# Mutating a minibinder against D,D-heptose 1,7-bisphosphate phosphatase

The target is bacterial D,D-heptose 1,7-bisphosphate phosphatase.

Target sequence: MVTRPALFLDRDGTINVDCVYIADPDLISLIPGSARAIRRAQDAGYLIVVVTNQSGVGRGLIAPDAIPRIHERLEKLLREEAGAAIDRYGICVHAPAENCGCRKPRPRLVREAAEALGIDLANSVFVGDKLTDVATGRRSGCGRSILVRTGKGSDEETKAGNAPDEERPDYVADDLAAAVDWVLAGR

Starting binder sequence: QLDKEFLLKVIKGAYEDAKFDGDEISVEAYALLIKIFEKNADFKSYKEFERKLQKDYQKLMEKVRAKQ

Predicted complex (target, then binder):
């Protein structure tokens, strides 16, 4: 059986500029270098999986059909800028108070992607702008977890030194491009 | 023209998520956004509201971070 590593990515603040309950696809913009970084990971054999918490849906504040429209726009930007693509989405739509089984840092969405795509989690990487992303990577069995300084990441970095072990990143990168540089260098 | 109560619910939802996550910088920024939008919620479309919200969010996050 041939398994493949994956790059698991938070969406907002990691791939695209951080936002508040965005529903209008025209407001999505990429963080510079994100599309090329994703394409480089893909060319190196990584599957690309986006894992995102979208609580606005569970709160009734974002129509459920806005999510696929946002993702269509994101994919268009990635394709046009670098020929990059996303292989799968894991989306939690619940508000935090619902105490669901899938909201990050719970590992369910990562584990479901691994089952669906035959992912080698031990050689996979989770990248996000929050310590909860780092914890998601740890809990799911990803071999490495990276915090990016884009989005909320610089704020989160100030807390990392005193954080529980599962929230301590293996690397802190200025952005997704730097994170991918580190991943590919450490192969 | 737009339901002001609903527009404030959008911002308040994001505020509550930030509180749940312990994200104190975002909590401060959203508290300021709520105050701004309580006073100036005259939007002709949800698209105009959303554009203003995203712009003000980025600006206030930068200001709150700069105080740290």

All structures and outcomes described here come from computational prediction, and no binding has been measured.

## Trial 1: p.Glu24Asp

Binder Glu24, in helix 2, has no lasting contact with the target. The mutation shortens its side chain by one methylene group and keeps the negative charge. The predicted effect is favorable, and the variant becomes the working design.

The new aspartate is also out of contact, although elsewhere binder Lys47 now packs against the target's Asp24. Any benefit is probably indirect, and the local contacts do not explain it.

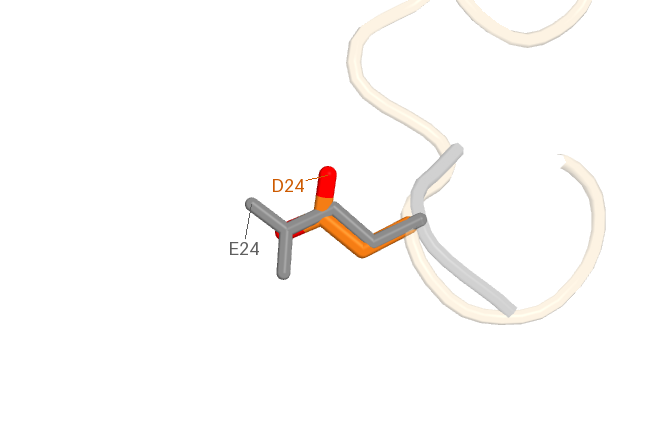
The site of p.Glu24Asp, with the old side chain in gray and the new in orange; target residues, blue in the close-ups, are too distant to appear here. The close-ups each come from a single predicted structure, whose polar contacts are dashed; the discussion ignores those that don't recur across predictions.

## Trial 2: p.Gln54Leu

Binder Gln54, in helix 3, packs against Cys19 and Val20 in a target loop and hydrogen-bonds to the Val20 backbone. The binder bearing p.Gln54Leu is predicted to underperform the working design, so glutamine stays.

Leu54 touches only Cys19. A hydrocarbon side chain cannot replace the amide's hydrogen bond, and the packing on Val20 disappears too. Although these target side chains are nonpolar, the backbone beside them appears to need a polar partner.

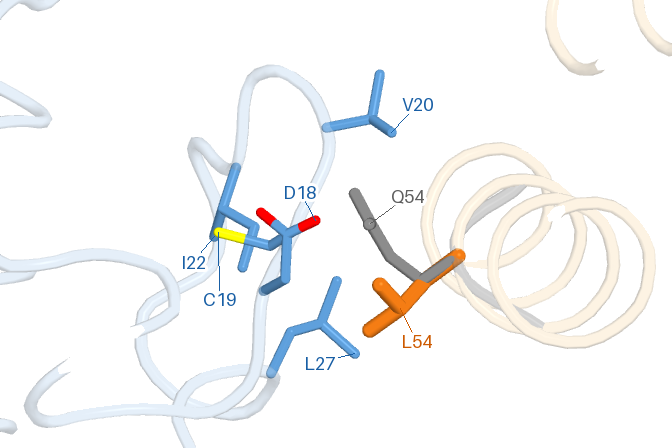
Close-up of p.Gln54Leu with target Asp18, Cys19, Val20, Ile22 and Leu27.

## Trial 3: p.Ile25Val

Binder Ile25, in helix 2, rests against Asp155 on a target helix. Against the target, the p.Ile25Val variant is predicted to perform on par with the working design, and it is not adopted.

Valine, also branched at the beta carbon, still reaches Asp155, which suggests that isoleucine's extra carbon is dispensable. Hydrogen bonds appear from the binder's Gly22 backbone to target Lys159 and from binder Ser26 to target Lys152, but bring no net gain.

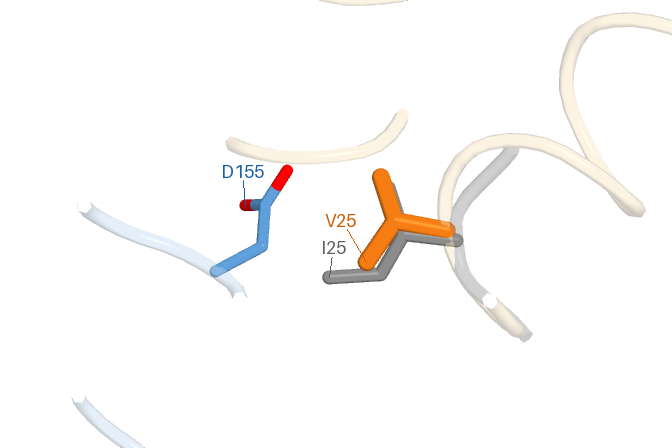
Close-up of p.Ile25Val with target Asp155.

## Trial 4: p.Gln54Met

Methionine is close in length to binder Gln54, which lies against target Cys19 and Val20 and bonds to the Val20 backbone. The computed effect of p.Gln54Met is unfavorable, and the working design is unchanged.

Like leucine, methionine retains only the Cys19 contact. Binder Glu50 also stops packing on target Ala23. Since a flexible, unbranched side chain repeats the loss, the missing polar group is a likelier cause than leucine's particular shape.

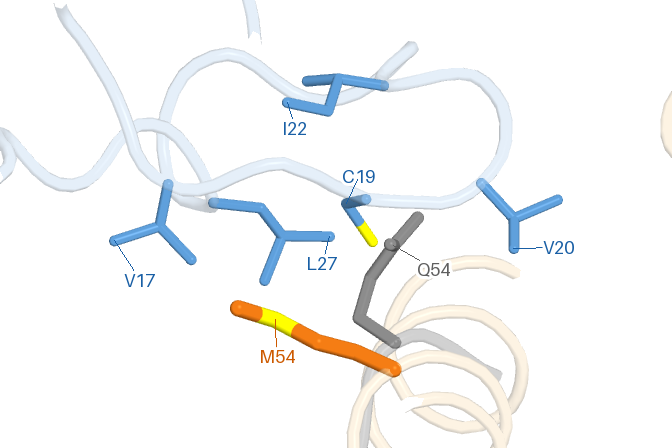
Close-up of p.Gln54Met with target Val17, Cys19, Val20, Ile22 and Leu27.

## Trial 5: p.Tyr30Trp

Binder Tyr30, in helix 2, packs on target Val20, as do Leu53, Gln54 and Tyr57 from binder helix 3. The binder bearing p.Tyr30Trp is expected to underperform the working design and is set aside.

Trp30 still contacts Val20, but binder Leu53 and Gln54 no longer pack there, and binder Tyr57 loses its hydrogen bond to target Asp18. Binder Glu50 gains a contact with target Ile22. The larger indole ring probably crowds a shared site, keeping its own contact at its neighbors' expense.

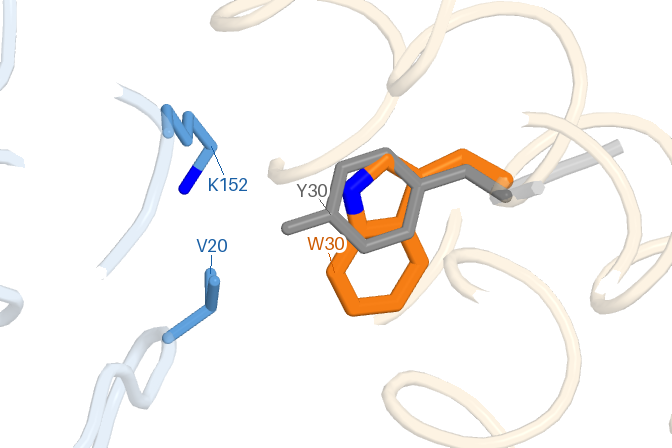
Close-up of p.Tyr30Trp with target Val20 and Lys152.

## Trial 6: p.Glu50Leu

Binder Glu50, in helix 3, hydrogen-bonds to the backbone of target Ala23 and Asp24 and packs on those residues and Leu27. Its charge lies close to the like charge of target Asp24. In the model, the p.Glu50Leu variant performs worse than the working design, so glutamate is retained.

Leu50 keeps only the Leu27 contact. Binder Lys47 leaves target Asp24, binder Gln54 stops packing on target Val20 and gains a bond to the target's Asp18 backbone, and binder Tyr57 loses its bond to Asp18. Backbone NH groups are good partners for a carboxylate, and anchoring to the loop seems to outweigh the nearby repulsion.

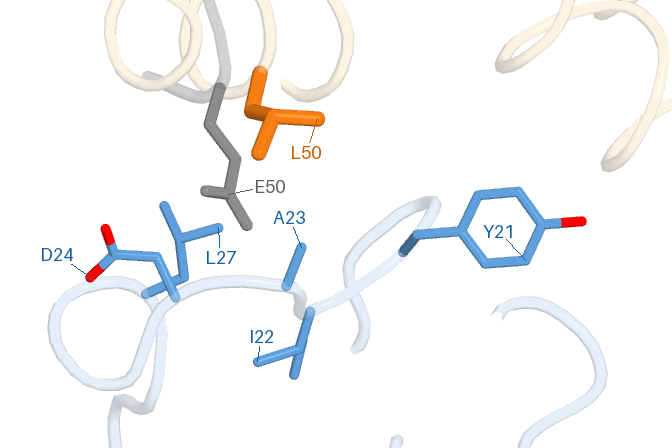
Close-up of p.Glu50Leu with target Tyr21, Ile22, Ala23, Asp24 and Leu27.

## Trial 7: p.Gly13Trp

Binder Gly13, in helix 1, hydrogen-bonds through its backbone to target Tyr21. The mutation exchanges the smallest residue for the largest. Its predicted effect is strongly unfavorable, and it is not carried forward.

Trp13 preserves the backbone bond and adds packing on target Tyr21, Arg59 and Leu61, while binder Glu50 loses its packing on target Ala23. More contact does not ensure a better fit. Glycine probably lets the helix approach Tyr21 closely, in a space that accommodates an indole poorly.

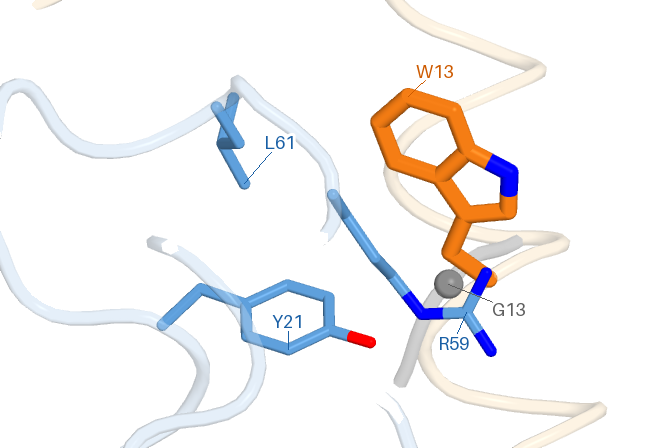
Close-up of p.Gly13Trp with target Tyr21, Arg59 and Leu61.

## Trial 8: p.Leu60Val

Binder Leu60 sits in helix 3 and makes no persistent contact with the target. The binder bearing p.Leu60Val is predicted to outperform the working design and replaces it, now carrying both p.Glu24Asp and p.Leu60Val.

Val60 does not touch the target either. A smaller side chain might adjust how the binder's helices fit together, but the interface contacts offer no explanation.

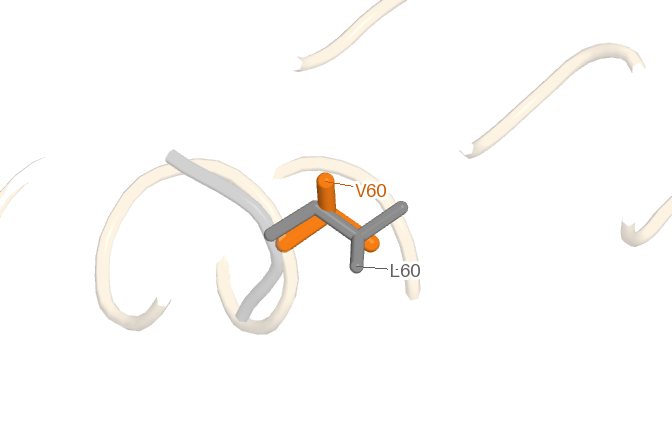
Close-up of p.Leu60Val, with no target residue near enough to be drawn.

## Trial 9: p.Asp21Glu

Binder Asp21, in helix 1, forms salt bridges with target Arg103 and Lys130. The p.Asp21Glu variant is computed to perform about as well as the working design, which keeps its aspartate.

Glu21 makes the same salt bridges, while binder Glu50 loses its packing on target Asp24. Arginine and lysine have long, flexible side chains, which may explain why this site accepts a carboxylate on either length of stem.

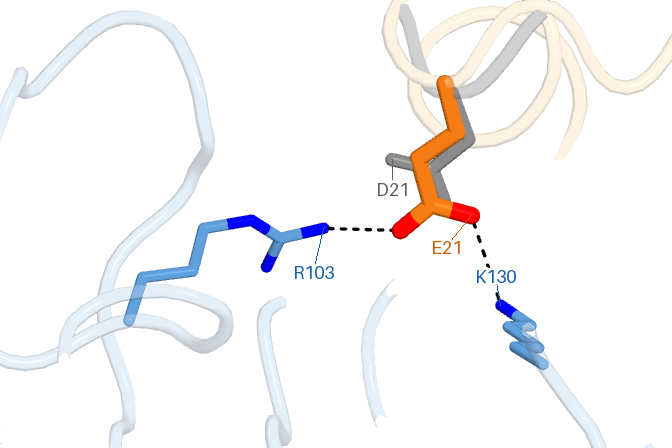
Close-up of p.Asp21Glu with target Arg103 and Lys130.

## Trial 10: p.Glu50Met

This mutation places a long, uncharged side chain where binder Glu50 bonds to the backbone of target Ala23 and Asp24 and packs on Leu27. The modelled effect is strongly unfavorable, and the mutation is dropped.

Met50 packs on target Val20 and Leu27 but makes no bond to the loop. Binder Tyr46 and Lys47 gain contacts with target Ala23 and Asp26, respectively. However, binder Gln54 loses its bond and packing at target Val20, and binder Val10 parts from target Leu61. These scattered changes suggest that Glu50 helps position the whole binder.

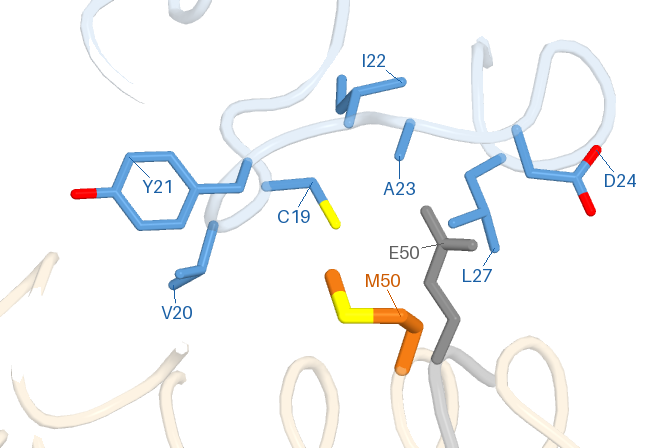
Close-up of p.Glu50Met with the target loop from Cys19 to Asp24, and Leu27.

## Trial 11: p.Asp23Tyr

Binder Asp23, in the loop between helices 1 and 2, lies near the like charge of target Glu156. The binder bearing p.Asp23Tyr is predicted to fall short of the working design and is not kept.

Tyr23 removes that charge pairing, packs on target Lys130, Lys152 and Glu156, and hydrogen-bonds to target Thr132. Meanwhile, binder Asp21 loses its salt bridge to Lys130, and binder Glu50 stops packing on target Asp24. The ring may intrude on Lys130, trading a valuable charge interaction for less useful surface contact.

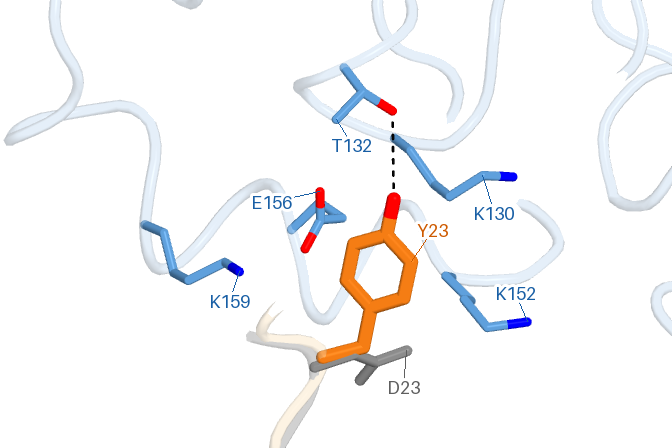
Close-up of p.Asp23Tyr with target Lys130, Thr132, Lys152, Glu156 and Lys159.

## Trial 12: p.Glu16Pro

Binder Glu16, in helix 1, only grazes target Arg59. The p.Glu16Pro variant is predicted to perform far worse than the working design and is discarded.

The model cannot place this variant reliably on the target, so no new contacts can be assigned. Proline lacks the backbone NH needed for helical hydrogen bonding. It probably distorts the helix right beside binder Asp17, which hydrogen-bonds to target Tyr21 and Ser55 and forms a salt bridge with Arg59.

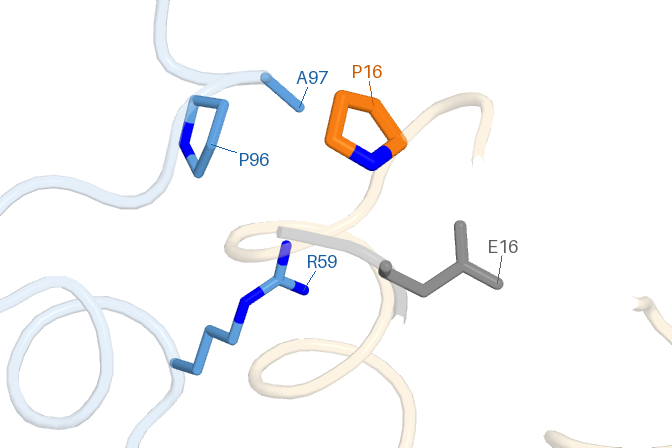
Close-up of p.Glu16Pro, with the variant overlaid on the earlier design's pose, showing target Arg59, Pro96 and Ala97.

## Trial 13: p.Glu50Asn

Asparagine is polar, but is neutral and shorter than binder Glu50, which reaches the backbone of target Ala23 and Asp24. The predicted effect of p.Glu50Asn is strongly unfavorable, and Glu50 remains.

Asn50 touches only target Leu27, and binder Val10 again loses target Leu61. Polarity alone appears insufficient. Leucine, methionine and asparagine all forfeit the backbone bonds, suggesting a need for glutamate's reach, its carboxylate, or both.

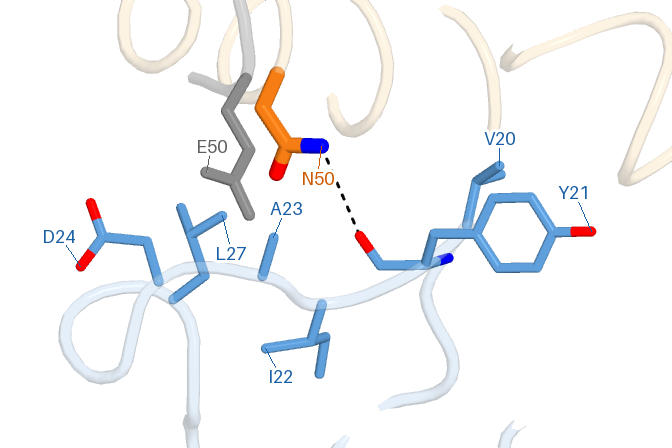
Close-up of p.Glu50Asn with the target loop from Val20 to Asp24, and Leu27.

## Trial 14: p.Gln54Glu

Glutamate has nearly the same shape as binder Gln54, the partner of target Cys19 and Val20, but carries a negative charge. The binder bearing p.Gln54Glu is expected to underperform the working design by a wide margin and is not adopted.

Glu54 preserves the packing and the bond to the Val20 backbone, so the contacts do not account for the decline. Charge is a plausible cause, since a carboxylate is costly to shield from water and target Asp18 is nearby. Together with leucine and methionine, this suggests a preference for a polar but neutral side chain.

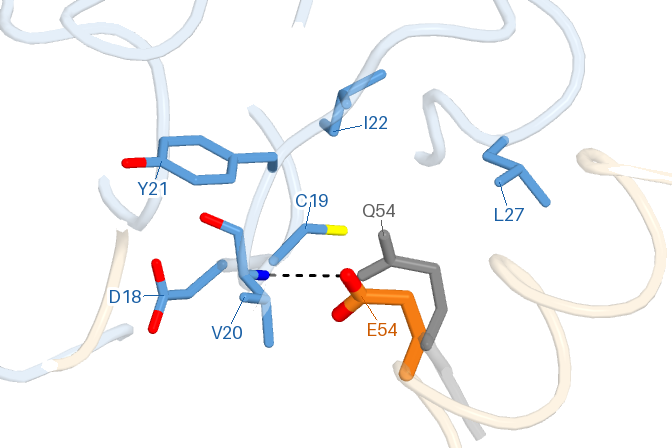
Close-up of p.Gln54Glu with the target loop from Asp18 to Ile22, and Leu27.

## Trial 15: p.Phe6Leu + p.Lys9Arg + p.Gly22Met + p.Gln58Val

In binder helix 1, Phe6 packs on target Leu61 and Lys9 brushes the same residue. Binder Gly22, in a loop, lightly touches target Lys159, and binder Gln58, in helix 3, bonds to the backbone of target Asp18. The combined variant is predicted to perform far worse than the working design, and none of its mutations is kept.

No dependable binding arrangement emerges. Removing an aromatic ring, restricting a flexible loop or losing a hydrogen bond could each contribute, but no single mutation can be blamed.

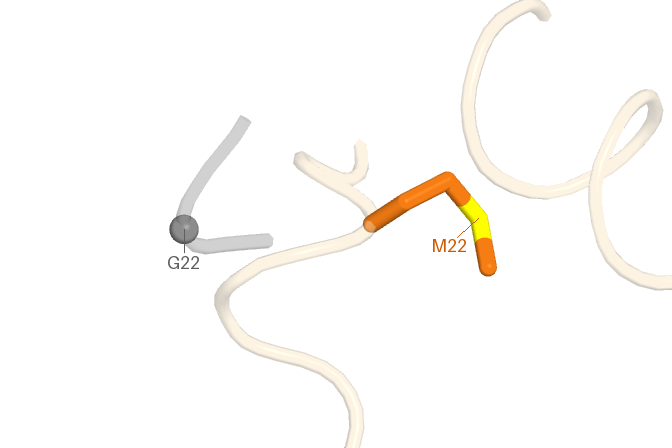
Close-up of p.Gly22Met, with the variant overlaid on the earlier design's pose and no target residue near enough to be drawn.

## Trial 16: p.Glu28Lys + p.Tyr30Phe + p.Gln54Asn + p.Gln58Leu

In binder helix 2, Glu28 has no stable target contact and Tyr30 packs on target Val20. In helix 3, Gln54 packs on target Cys19 and Val20 and bonds to the Val20 backbone, while Gln58 bonds to the target's Asp18 backbone. The predicted effect of the combination is favorable, and all four mutations enter the working design.

Lys28 stays out of contact, Phe30 still packs on Val20, and Asn54 preserves glutamine's interactions with another neutral amide. Leu58 gives up the backbone bond and packs on target Val17. Binder Lys47 loses a salt bridge to target Asp26, and binder Glu50 its packing on target Ala23. Adding hydrophobic contact while keeping the amide may explain the gain, but the individual contributions are not separated.

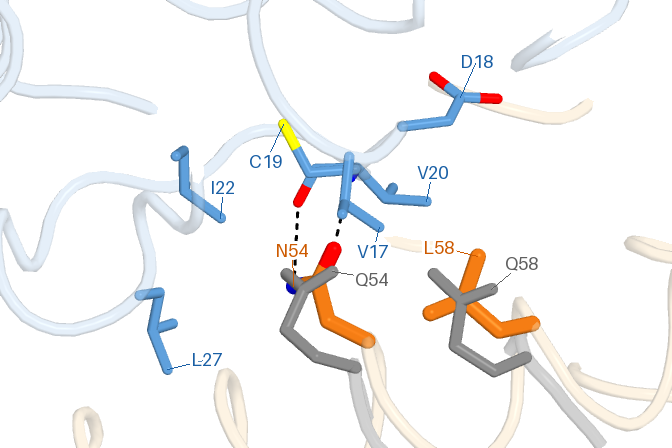
Close-up of p.Gln54Asn + p.Gln58Leu with target Val17, Asp18, Cys19, Val20, Ile22 and Leu27.

## The resulting design

The best design overall carries p.Glu24Asp + p.Glu28Lys + p.Tyr30Phe + p.Gln54Asn + p.Gln58Leu + p.Leu60Val. It is predicted to perform far better than the starting binder, and its interface is modelled with confidence.

Final binder sequence: QLDKEFLLKVIKGAYEDAKFDGDDISVKAFALLIKIFEKNADFKSYKEFERKLNKDYLKVMEKVRAKQ

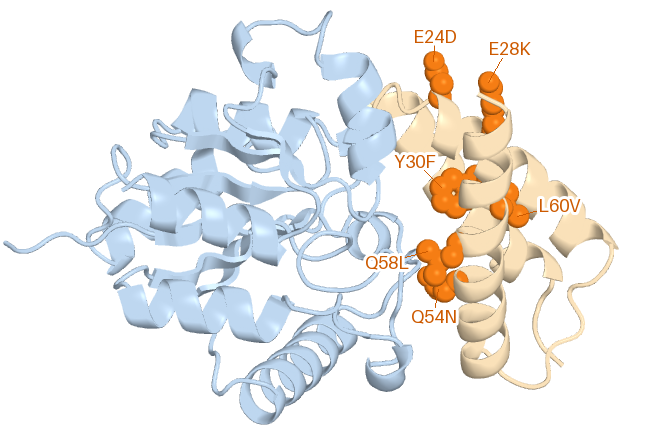
The whole final complex, with the target in pale blue, the binder in pale orange and side chains that differ from the start as orange spheres.

## What the predictions favor for this target

The predictions favor a binder that meets both the side chains and the backbone of the target loop from Val17 to Asp24. Glutamate at binder position 50 and a neutral amide at 54 supply backbone hydrogen bonds. Binder Phe30, Leu53 and Tyr57 surround target Val20, and Leu58 covers target Val17, although Phe30, Asn54 and Leu58 are tested only as part of a group.

On binder helix 1, the favored design keeps glycine at 13 and alanine at 14 beside target Tyr21, with hydrophobic Phe6 and Val10 against target Leu61. Binder Asp17 pairs with target Arg59, and either acidic residue at binder position 21 serves target Arg103 and Lys130. Target Asp155 accepts isoleucine or valine at binder position 25 and forms a salt bridge with binder Arg65.

The predictions disfavor tryptophan at binder positions 13 and 30, tyrosine at 23, proline at 16, leucine, methionine or asparagine at 50, and a nonpolar or acidic side chain at 54. Extra contacts and relief of like charges do not reliably help when existing polar interactions are lost, whereas conservative changes away from the interface, as at binder positions 24 and 60, can improve the predicted result.